# Designing an antibody Fv against a TfoX N-terminal domain-containing protein

The target is a TfoX N-terminal domain-containing protein from Planctomycetota.

Target sequence: MPYDEQLASRVRGLLQRRRGITEKKMFGGIAFLHHGNMVVGVSRDRLMVRVGLDAYEEALQEENVREFDFTGRPMRGWVVVEEPGLVHFEAVKDWTDRAFKFVQTLPKT

Starting heavy and light chains, each numbered sequentially: VH: QVQLVQSGAEVKKPGASVKVSCKGSGYTLENDYIHWVRQAPGQRLEWIGEIDVYDGKTKYNQKFKGRVTLTVDISASTAYMELSSLRSEDTAVYYCAREDPSTFPALITIWGQGTLVTVSS VL: DVVMTQSPLSLPVTPGEPASISCRSSQSLVNRDGDTLLNWYLQKPGQSPQLLIYGVSDRESGVPDRFSGSGSGTDFTLKISRVEAEDVGVYYCMQDLQAPFTFGQGTKVEIK

The two are predicted to dock like this:
Amino acid sequence: MPYDEQLASRVRGLLQRRRGITEKKMFGGIAFLHHGNMVVGVSRDRLMVRVGLDAYEEALQEENVREFDFTGRPMRGWVVVEEPGLVHFEAVKDWTDRAFKFVQTLPKT
Amino acid sequence: QVQLVQSGAEVKKPGASVKVSCKGSGYTLENDYIHWVRQAPGQRLEWIGEIDVYDGKTKYNQKFKGRVTLTVDISASTAYMELSSLRSEDTAVYYCAREDPSTFPALITIWGQGTLVTVSS
Amino acid sequence: DVVMTQSPLSLPVTPGEPASISCRSSQSLVNRDGDTLLNWYLQKPGQSPQLLIYGVSDRESGVPDRFSGSGSGTDFTLKISRVEAEDVGVYYCMQDLQAPFTFGQGTKVEIK
Repeated sequence: MPYDEQLASRVRGLLQRRRGITEKKMFGGIAFLHHGNMVVGVSRDRLMVRVGLDAYEEALQEENVREFDFTGRPMRGWVVVEEPGLVHFEAVKDWTDRAFKFVQTLPKT
Repeated sequence: QVQLVQSGAEVKKPGASVKVSCKGSGYTLENDYIHWVRQAPGQRLEWIGEIDVYDGKTKYNQKFKGRVTLTVDISASTAYMELSSLRSEDTAVYYCAREDPSTFPALITIWGQGTLVTVSS
Repeated sequence: DVVMTQSPLSLPVTPGEPASISCRSSQSLVNRDGDTLLNWYLQKPGQSPQLLIYGVSDRESGVPDRFSGSGSGTDFTLKISRVEAEDVGVYYCMQDLQAPFTFGQGTKVEIK
């Protein structure tokens, strides 16, 4: 499995009480969706976080955060948090909560 | 419910230009890539280029060497492809297709119905 | 440009029979994160292309599980476990690792 199962388990625990959460495996990782909109994904030891366009530029300036450039171009509104930024549970919780708060503003799919 | 609807078939003479439109409906985000792909009769699909709807930046297949121009009118939810200096070998069905980078995965998933452009003397 | 080569180019099948389509790329399709950017499209007669498989083996929403993809690096395969009449059309592999994005020649699947 090309994703860190312990990290995925932490994210699952953070989202398990929320309504409308589903999981989907894709590209060797795992995605967590809210009413069809992806919230976060886990790939290897990294967290892909949907922060939205408004928060995007500021999120990119945080330590251990980079552009999500899956196809060689940035996916605007998405950031990747590298493993050093995910060591503490509270950091994973903070990123997951930020993503969930944004995704709640989106129409269901 | 997201659809791409293209303009109708065109018949052109060599040396002319054609501008094909691609209108989105059900289009709720401004952070898309629109690709253009053509298919000559009996031939494989050929990527022409892409336009980033958000900022208008383009990337072209070098095989079209300055003959193609991609544009977008965000207020009309419409992308355009203009191909100039037409030749008979440009006879093809031209497709627009949508890649939405604000969703994961960002894949080319929604295709227009195609526009037949016939270039004949 | 990355050259995509398919075989066979024509594949007549009997309904219920399995089908297998090969695709080879002229260079690795693995990106810097270790993901492989190889997709499969079906173009049914008179229709626009539709995505079937992305990332080598992941099925697009609504695609029946009789379709499966496999492979790595430069060699890829699309399999249809039991071909149905609705599966006729031309199948294309496609790479979206680097521009220009390129398609294979197509494999025409027909009922014989």

All structures and binding outcomes here are computed predictions, not measurements.

## Design 1

Problem: Would changing light aspartate 33 to serine compromise the binder's hold?

Solution: Yes, the predicted hold weakens, so the starting design remains the reference. Light Asp33 forms salt bridges with target Arg46 and Arg66. The variant has no reliable pose, but losing that charge pairing is a plausible cause.

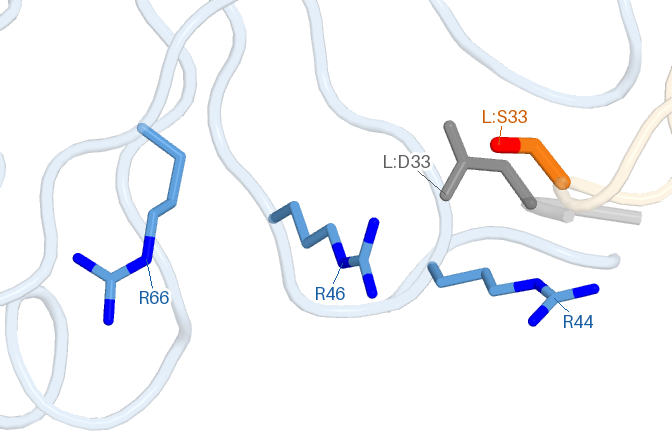
Light aspartate 33 (gray, old) to serine (orange, new), with target Arg44, Arg46 and Arg66 in blue. Each close-up shows one of several predicted models, with close polar atoms joined by dashes; the text goes by what most predictions agree on, which may be fewer bonds.

## Design 2

Problem: Should we worry that light arginine 32 to tyrosine might harm binding?

Solution: Yes, predicted binding is far worse. Light Arg32 sits near the like-charged target Arg66 but forms a salt bridge with target Asp69. Tyrosine cannot supply that pairing, which may matter, though its own placement is uncertain.

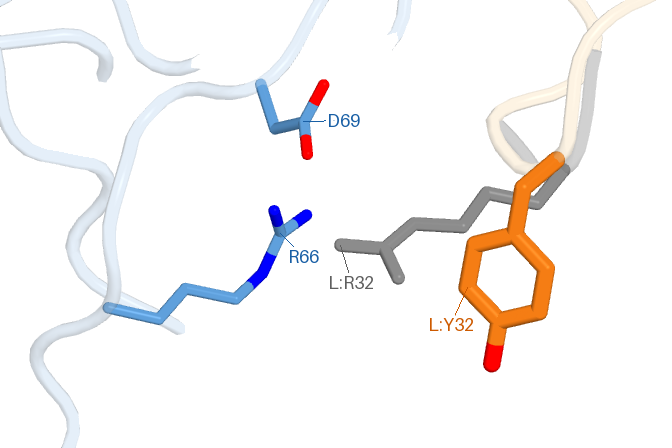
Light arginine 32 to tyrosine, with target Arg66 and Asp69.

## Design 3

Problem: Does heavy threonine 103 to serine outperform the reference?

Solution: No, predicted performance is on par, and threonine stays. This CDR-H3 residue only grazes target Arg50, Met75 and Trp78, while serine grazes Met75 alone. The missing methyl group apparently contributes little.

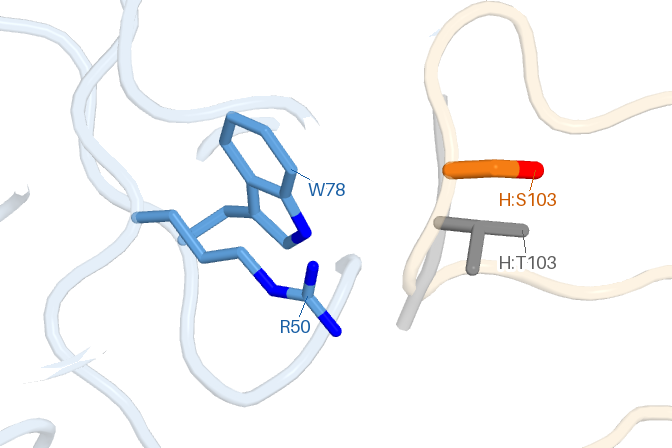
Heavy threonine 103 to serine, with target Arg50 and Trp78.

## Design 4

Problem: Is light aspartate 58 to phenylalanine a help, a hindrance, or neither?

Solution: Neither, by prediction, so the reference stands. In CDR-L2, aspartate rests against target Met26 and hydrogen-bonds to the backbone of target Phe27. Phenylalanine trades that bond for packing against Phe27. Elsewhere, heavy Tyr33 gains a hydrogen bond to the target Pro74 backbone, while heavy Phe104 loses packing with target Met75 and Trp78. The gains and losses may cancel.

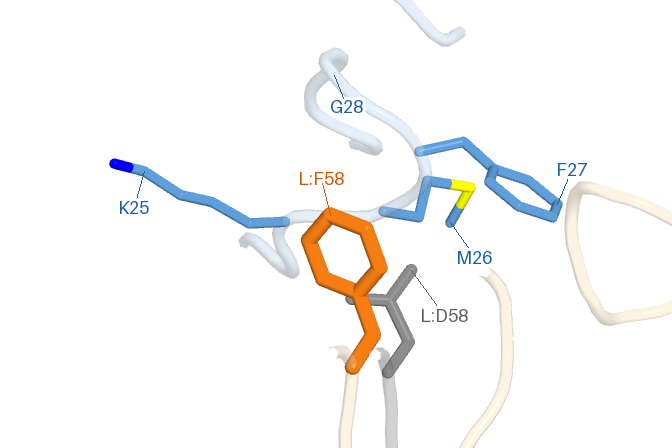
Light aspartate 58 to phenylalanine, with target Lys25, Met26, Phe27 and Gly28.

## Design 5

Problem: Is light aspartate 33 to glutamine likely to loosen the hold on the target?

Solution: Yes, the modelled hold is weaker, and aspartate stays. No dependable pose emerges. Glutamine can hydrogen-bond, but a neutral amide probably cannot replace a negative charge beside target Arg46 and Arg66.

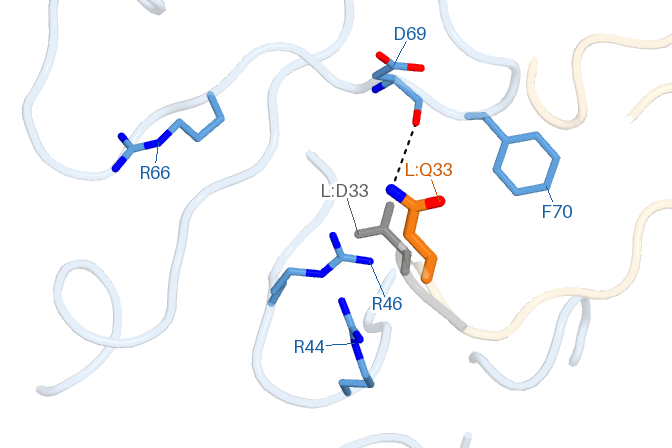
Light aspartate 33 to glutamine, with target Arg44, Arg46, Arg66, Asp69 and Phe70.

## Design 6

Problem: Is heavy aspartate 52 to glutamine a cause for concern?

Solution: Yes, binding is predicted to worsen sharply. Heavy Asp52, in CDR-H2, forms a salt bridge with target Arg76. The variant cannot be placed with confidence, but the longer, uncharged side chain presumably forfeits that attraction.

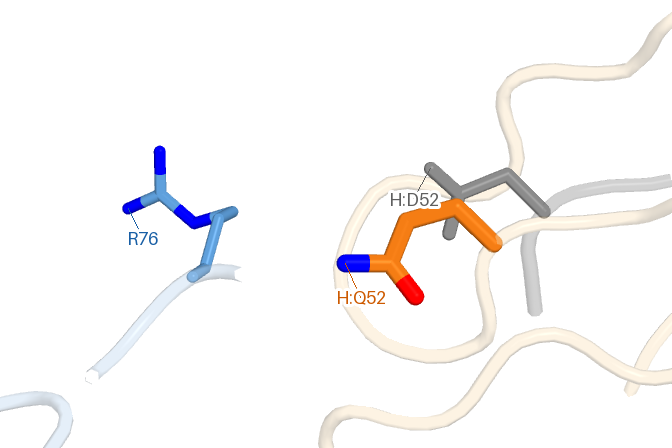
Heavy aspartate 52 to glutamine, with target Arg76.

## Design 7

Problem: Does light glycine 55 to alanine bind better than the reference?

Solution: No, it is predicted to underperform by a wide margin. Light Gly55 merely brushes target Phe27, and the variant lacks a trustworthy pose, so contacts do not explain the loss. CDR-L2 may need glycine's small size or backbone freedom.

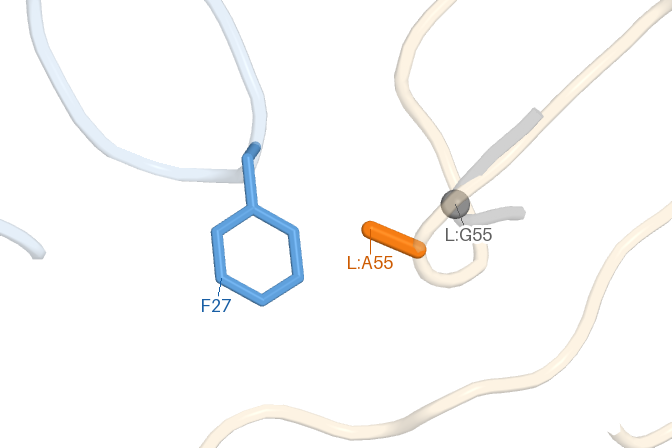
Light glycine 55 to alanine, with target Phe27.

## Design 8

Problem: What is the verdict on light aspartate 33 to phenylalanine?

Solution: A predicted hindrance, with no reliable pose. Like serine and glutamine, the aromatic ring lacks the charge to pair with target Arg46 and Arg66, suggesting a shared cause. The starting design is still the reference.

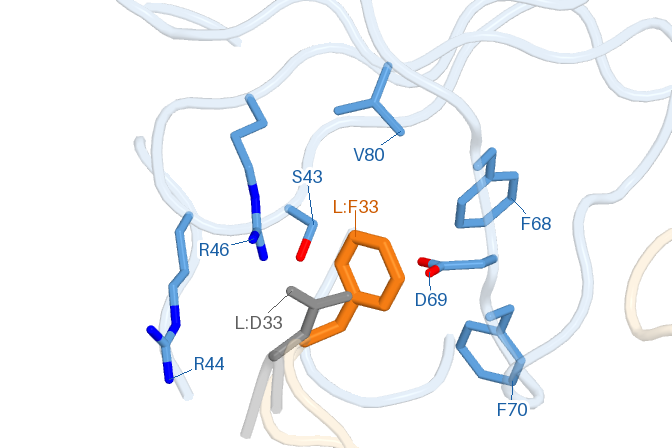
Light aspartate 33 to phenylalanine, with target residues including Arg44, Arg46, Phe68 and Phe70.

## Design 9

Problem: Would heavy proline 101 to alanine weaken the binder's grip?

Solution: Unlikely; the predicted grip tightens, and this becomes the reference. Proline lies against target Met75, whereas alanine only skims target Arg50. Heavy Ser102 gains a backbone-to-backbone hydrogen bond with target Met38, heavy Tyr54 meets target Leu53, and light Tyr54 meets target Met26. Heavy Phe104 and Ala106 lose their packing with target Met75. Removing proline's rigid ring may let CDR-H3 settle differently.

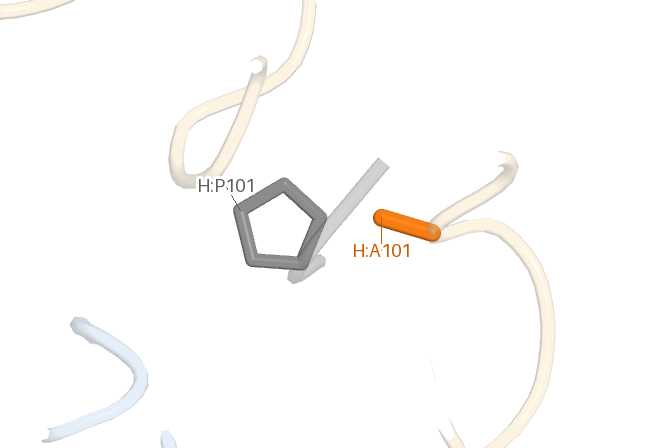
Heavy proline 101 to alanine, with the old binder laid onto the new pose and no target residue near enough to draw.

## Design 10

Problem: Should we fear for binding if we change light glycine 34 to aspartate?

Solution: No, predicted binding is about the same, and glycine stays. Glycine scarcely reaches target Met1 and Arg44, while aspartate forms a salt bridge with Arg44. The cost of shedding water or losing glycine's flexibility may offset the bridge.

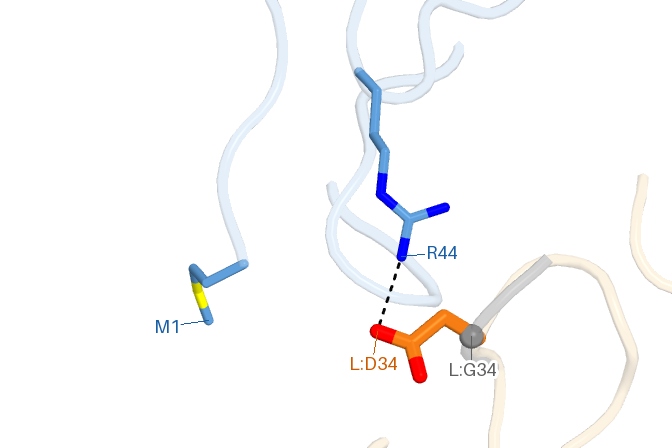
Light glycine 34 to aspartate, with target Met1 and Arg44.

## Design 11

Problem: Is it fair to say that heavy alanine 106 to serine beats the reference?

Solution: Yes, it is predicted to bind better, and the replacement is carried forward. Alanine has no steady target contact in the reference, whereas serine sits against target Met75. Heavy Phe104 regains that methionine, heavy Pro105 reaches target Met26, and the heavy Ser102 backbone bonds to target Trp78 instead of Met38. The packing that heavy Tyr54 and light Tyr54 gain in design 9 disappears. The benefit may come from adjustment across CDR-H3.

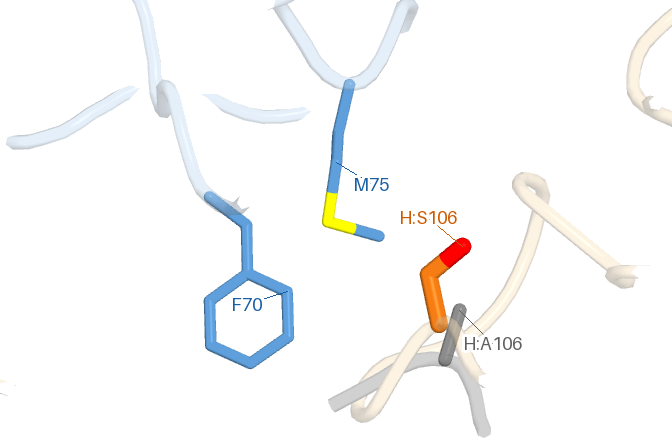
Heavy alanine 106 to serine, with target Phe70 and Met75.

## Design 12

Problem: Does light glycine 34 to glutamate help, hinder, or do neither?

Solution: Neither, really, in the prediction, so it is not kept. Where glycine makes only glancing contact, glutamate lies along target Arg44 and forms a salt bridge with it. As with aspartate, pairing with this arginine seems to bring little net benefit.

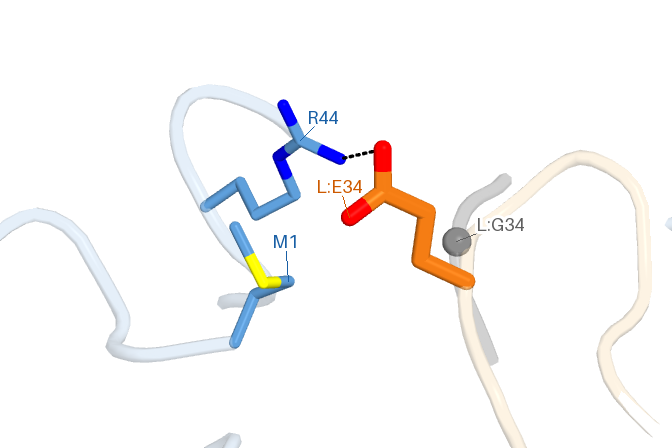
Light glycine 34 to glutamate, with target Met1 and Arg44.

## Design 13

Problem: Would light aspartate 35 to methionine compromise the hold?

Solution: Unlikely; the computed hold is far tighter, making this the new reference. Aspartate hardly touches target Phe27 and Arg44, while methionine nestles against target Phe27, Met48, Phe68 and Phe70. A flexible, nonpolar side chain probably suits this hydrophobic patch much better than a charge does.

Elsewhere, heavy Pro105 gains packing with target Phe70, and light Arg32 gains packing with target Arg66 and a backbone hydrogen bond to target Arg46. Heavy Ser102 loses its bond to target Trp78.

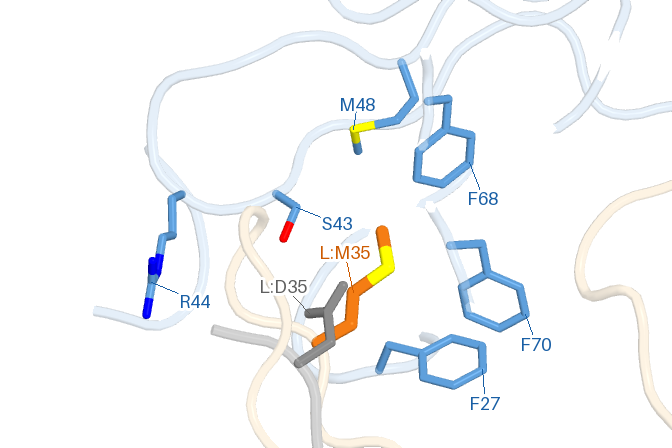
Light aspartate 35 to methionine, with target residues including Phe27, Met48, Phe68 and Phe70.

## Design 14

Problem: Should light arginine 32 to aspartate worry us?

Solution: Yes, binding is expected to worsen, and arginine stays. Light Arg32 now forms a salt bridge with target Glu82 and leans on target Arg66. Aspartate loses both interactions, though its backbone bonds to target Arg44 and Arg46. Packing also lapses between light Asp33 and target Arg46, and between light Met35 and target Met48. These losses apparently outweigh any relief of repulsion from Arg66.

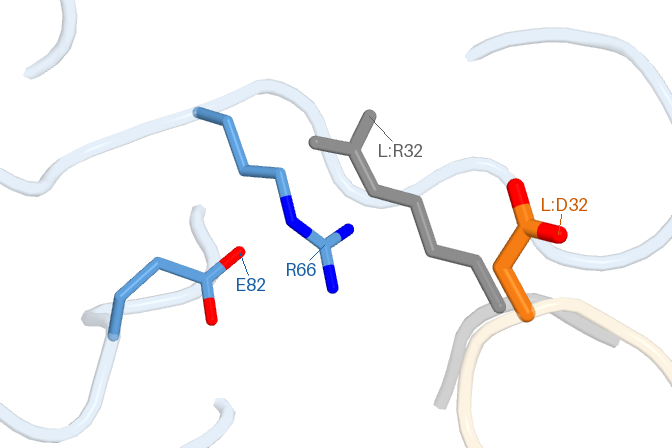
Light arginine 32 to aspartate, with target Arg66 and Glu82.

## Design 15

Problem: Does light asparagine 31 to methionine improve on the reference?

Solution: No, its predicted binding falls far short. Asparagine hydrogen-bonds to the backbone of target Phe70, while methionine only rests against that residue. Heavy Tyr33 gains a hydrogen bond to target Arg73, but heavy Pro105 loses target Phe70 and light Arg32 loses its bond to target Arg46. Asparagine's directional bond may hold CDR-L1 in position.

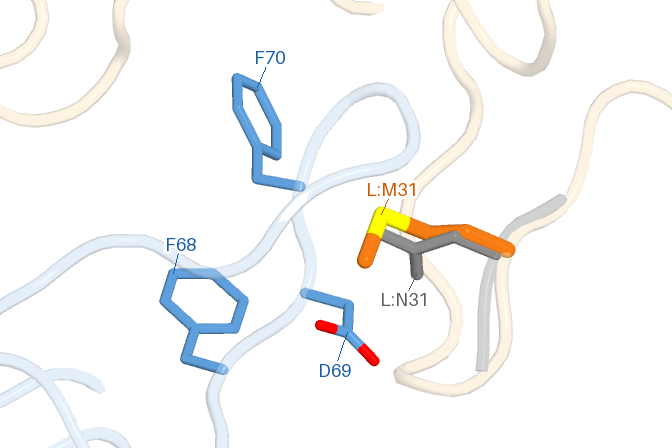
Light asparagine 31 to methionine, with target Phe68, Asp69 and Phe70.

## Design 16

Problem: Is there reason to be wary of light arginine 32 to glycine?

Solution: Yes, modelled binding worsens, and the reference stands. Glycine keeps the backbone bond to target Arg46, and heavy Tyr33 gains a hydrogen bond to target Arg73. However, the salt bridge with target Glu82 and the packing against target Arg66 vanish. Together with tyrosine and aspartate, this suggests that arginine's charge and reach matter here.

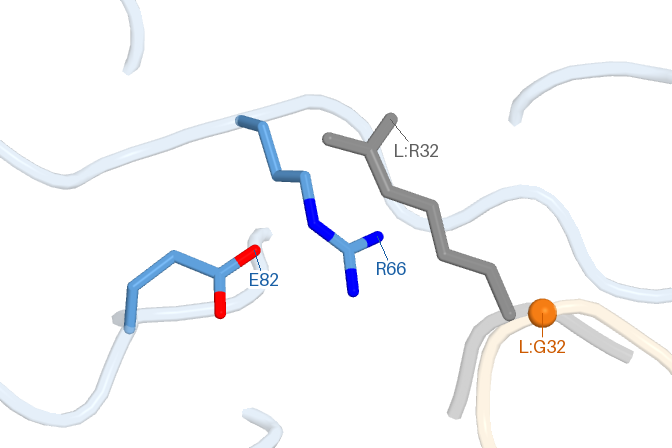
Light arginine 32 to glycine, with target Arg66 and Glu82.

## What this target wants

The best overall is design 13, predicted to bind far better than the start. It combines heavy proline 101 to alanine, heavy alanine 106 to serine and light aspartate 35 to methionine.

Final sequence: VH: QVQLVQSGAEVKKPGASVKVSCKGSGYTLENDYIHWVRQAPGQRLEWIGEIDVYDGKTKYNQKFKGRVTLTVDISASTAYMELSSLRSEDTAVYYCAREDASTFPSLITIWGQGTLVTVSS VL: DVVMTQSPLSLPVTPGEPASISCRSSQSLVNRDGMTLLNWYLQKPGQSPQLLIYGVSDRESGVPDRFSGSGSGTDFTLKISRVEAEDVGVYYCMQDLQAPFTFGQGTKVEIK

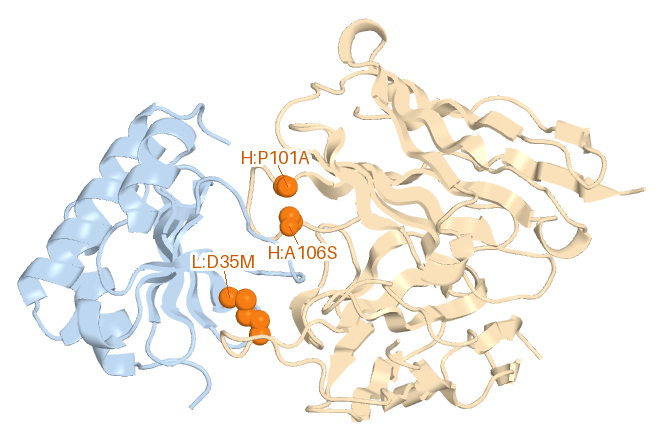
The final complex, with the target pale blue, the binder pale orange and the replaced side chains as orange spheres.

The predictions favor nonpolar side chains against the target's hydrophobic surface. Heavy Phe104 contacts target Met26, Phe27, Met38, Phe68, Phe70, Met75 and Trp78, with heavy Pro105, light Met35 and light Leu37 extending the packing. Of these, only light Met35 is tested directly. Nearby in CDR-H3, alanine at heavy 101 is favored, as is serine at heavy 106 once that alanine is present.

They also favor acids facing particular target arginines: light Asp33 for Arg46 and Arg66, and heavy Asp52 for Arg76. Heavy Glu50 and Glu99 pair with target Arg73, although neither is varied. The light chain fares best with Asn31 bonding to the target backbone, Arg32 reaching a target acid, and glycine at position 55.

The predictions argue against neutralizing light Asp33 or heavy Asp52, removing light Arg32, trading the light Asn31 hydrogen bond for packing, or enlarging light Gly55. An acid at light 34, phenylalanine at light 58 or serine at heavy 103 leaves predicted binding about level, so even a new salt bridge needs to be judged by its effect on the whole interface.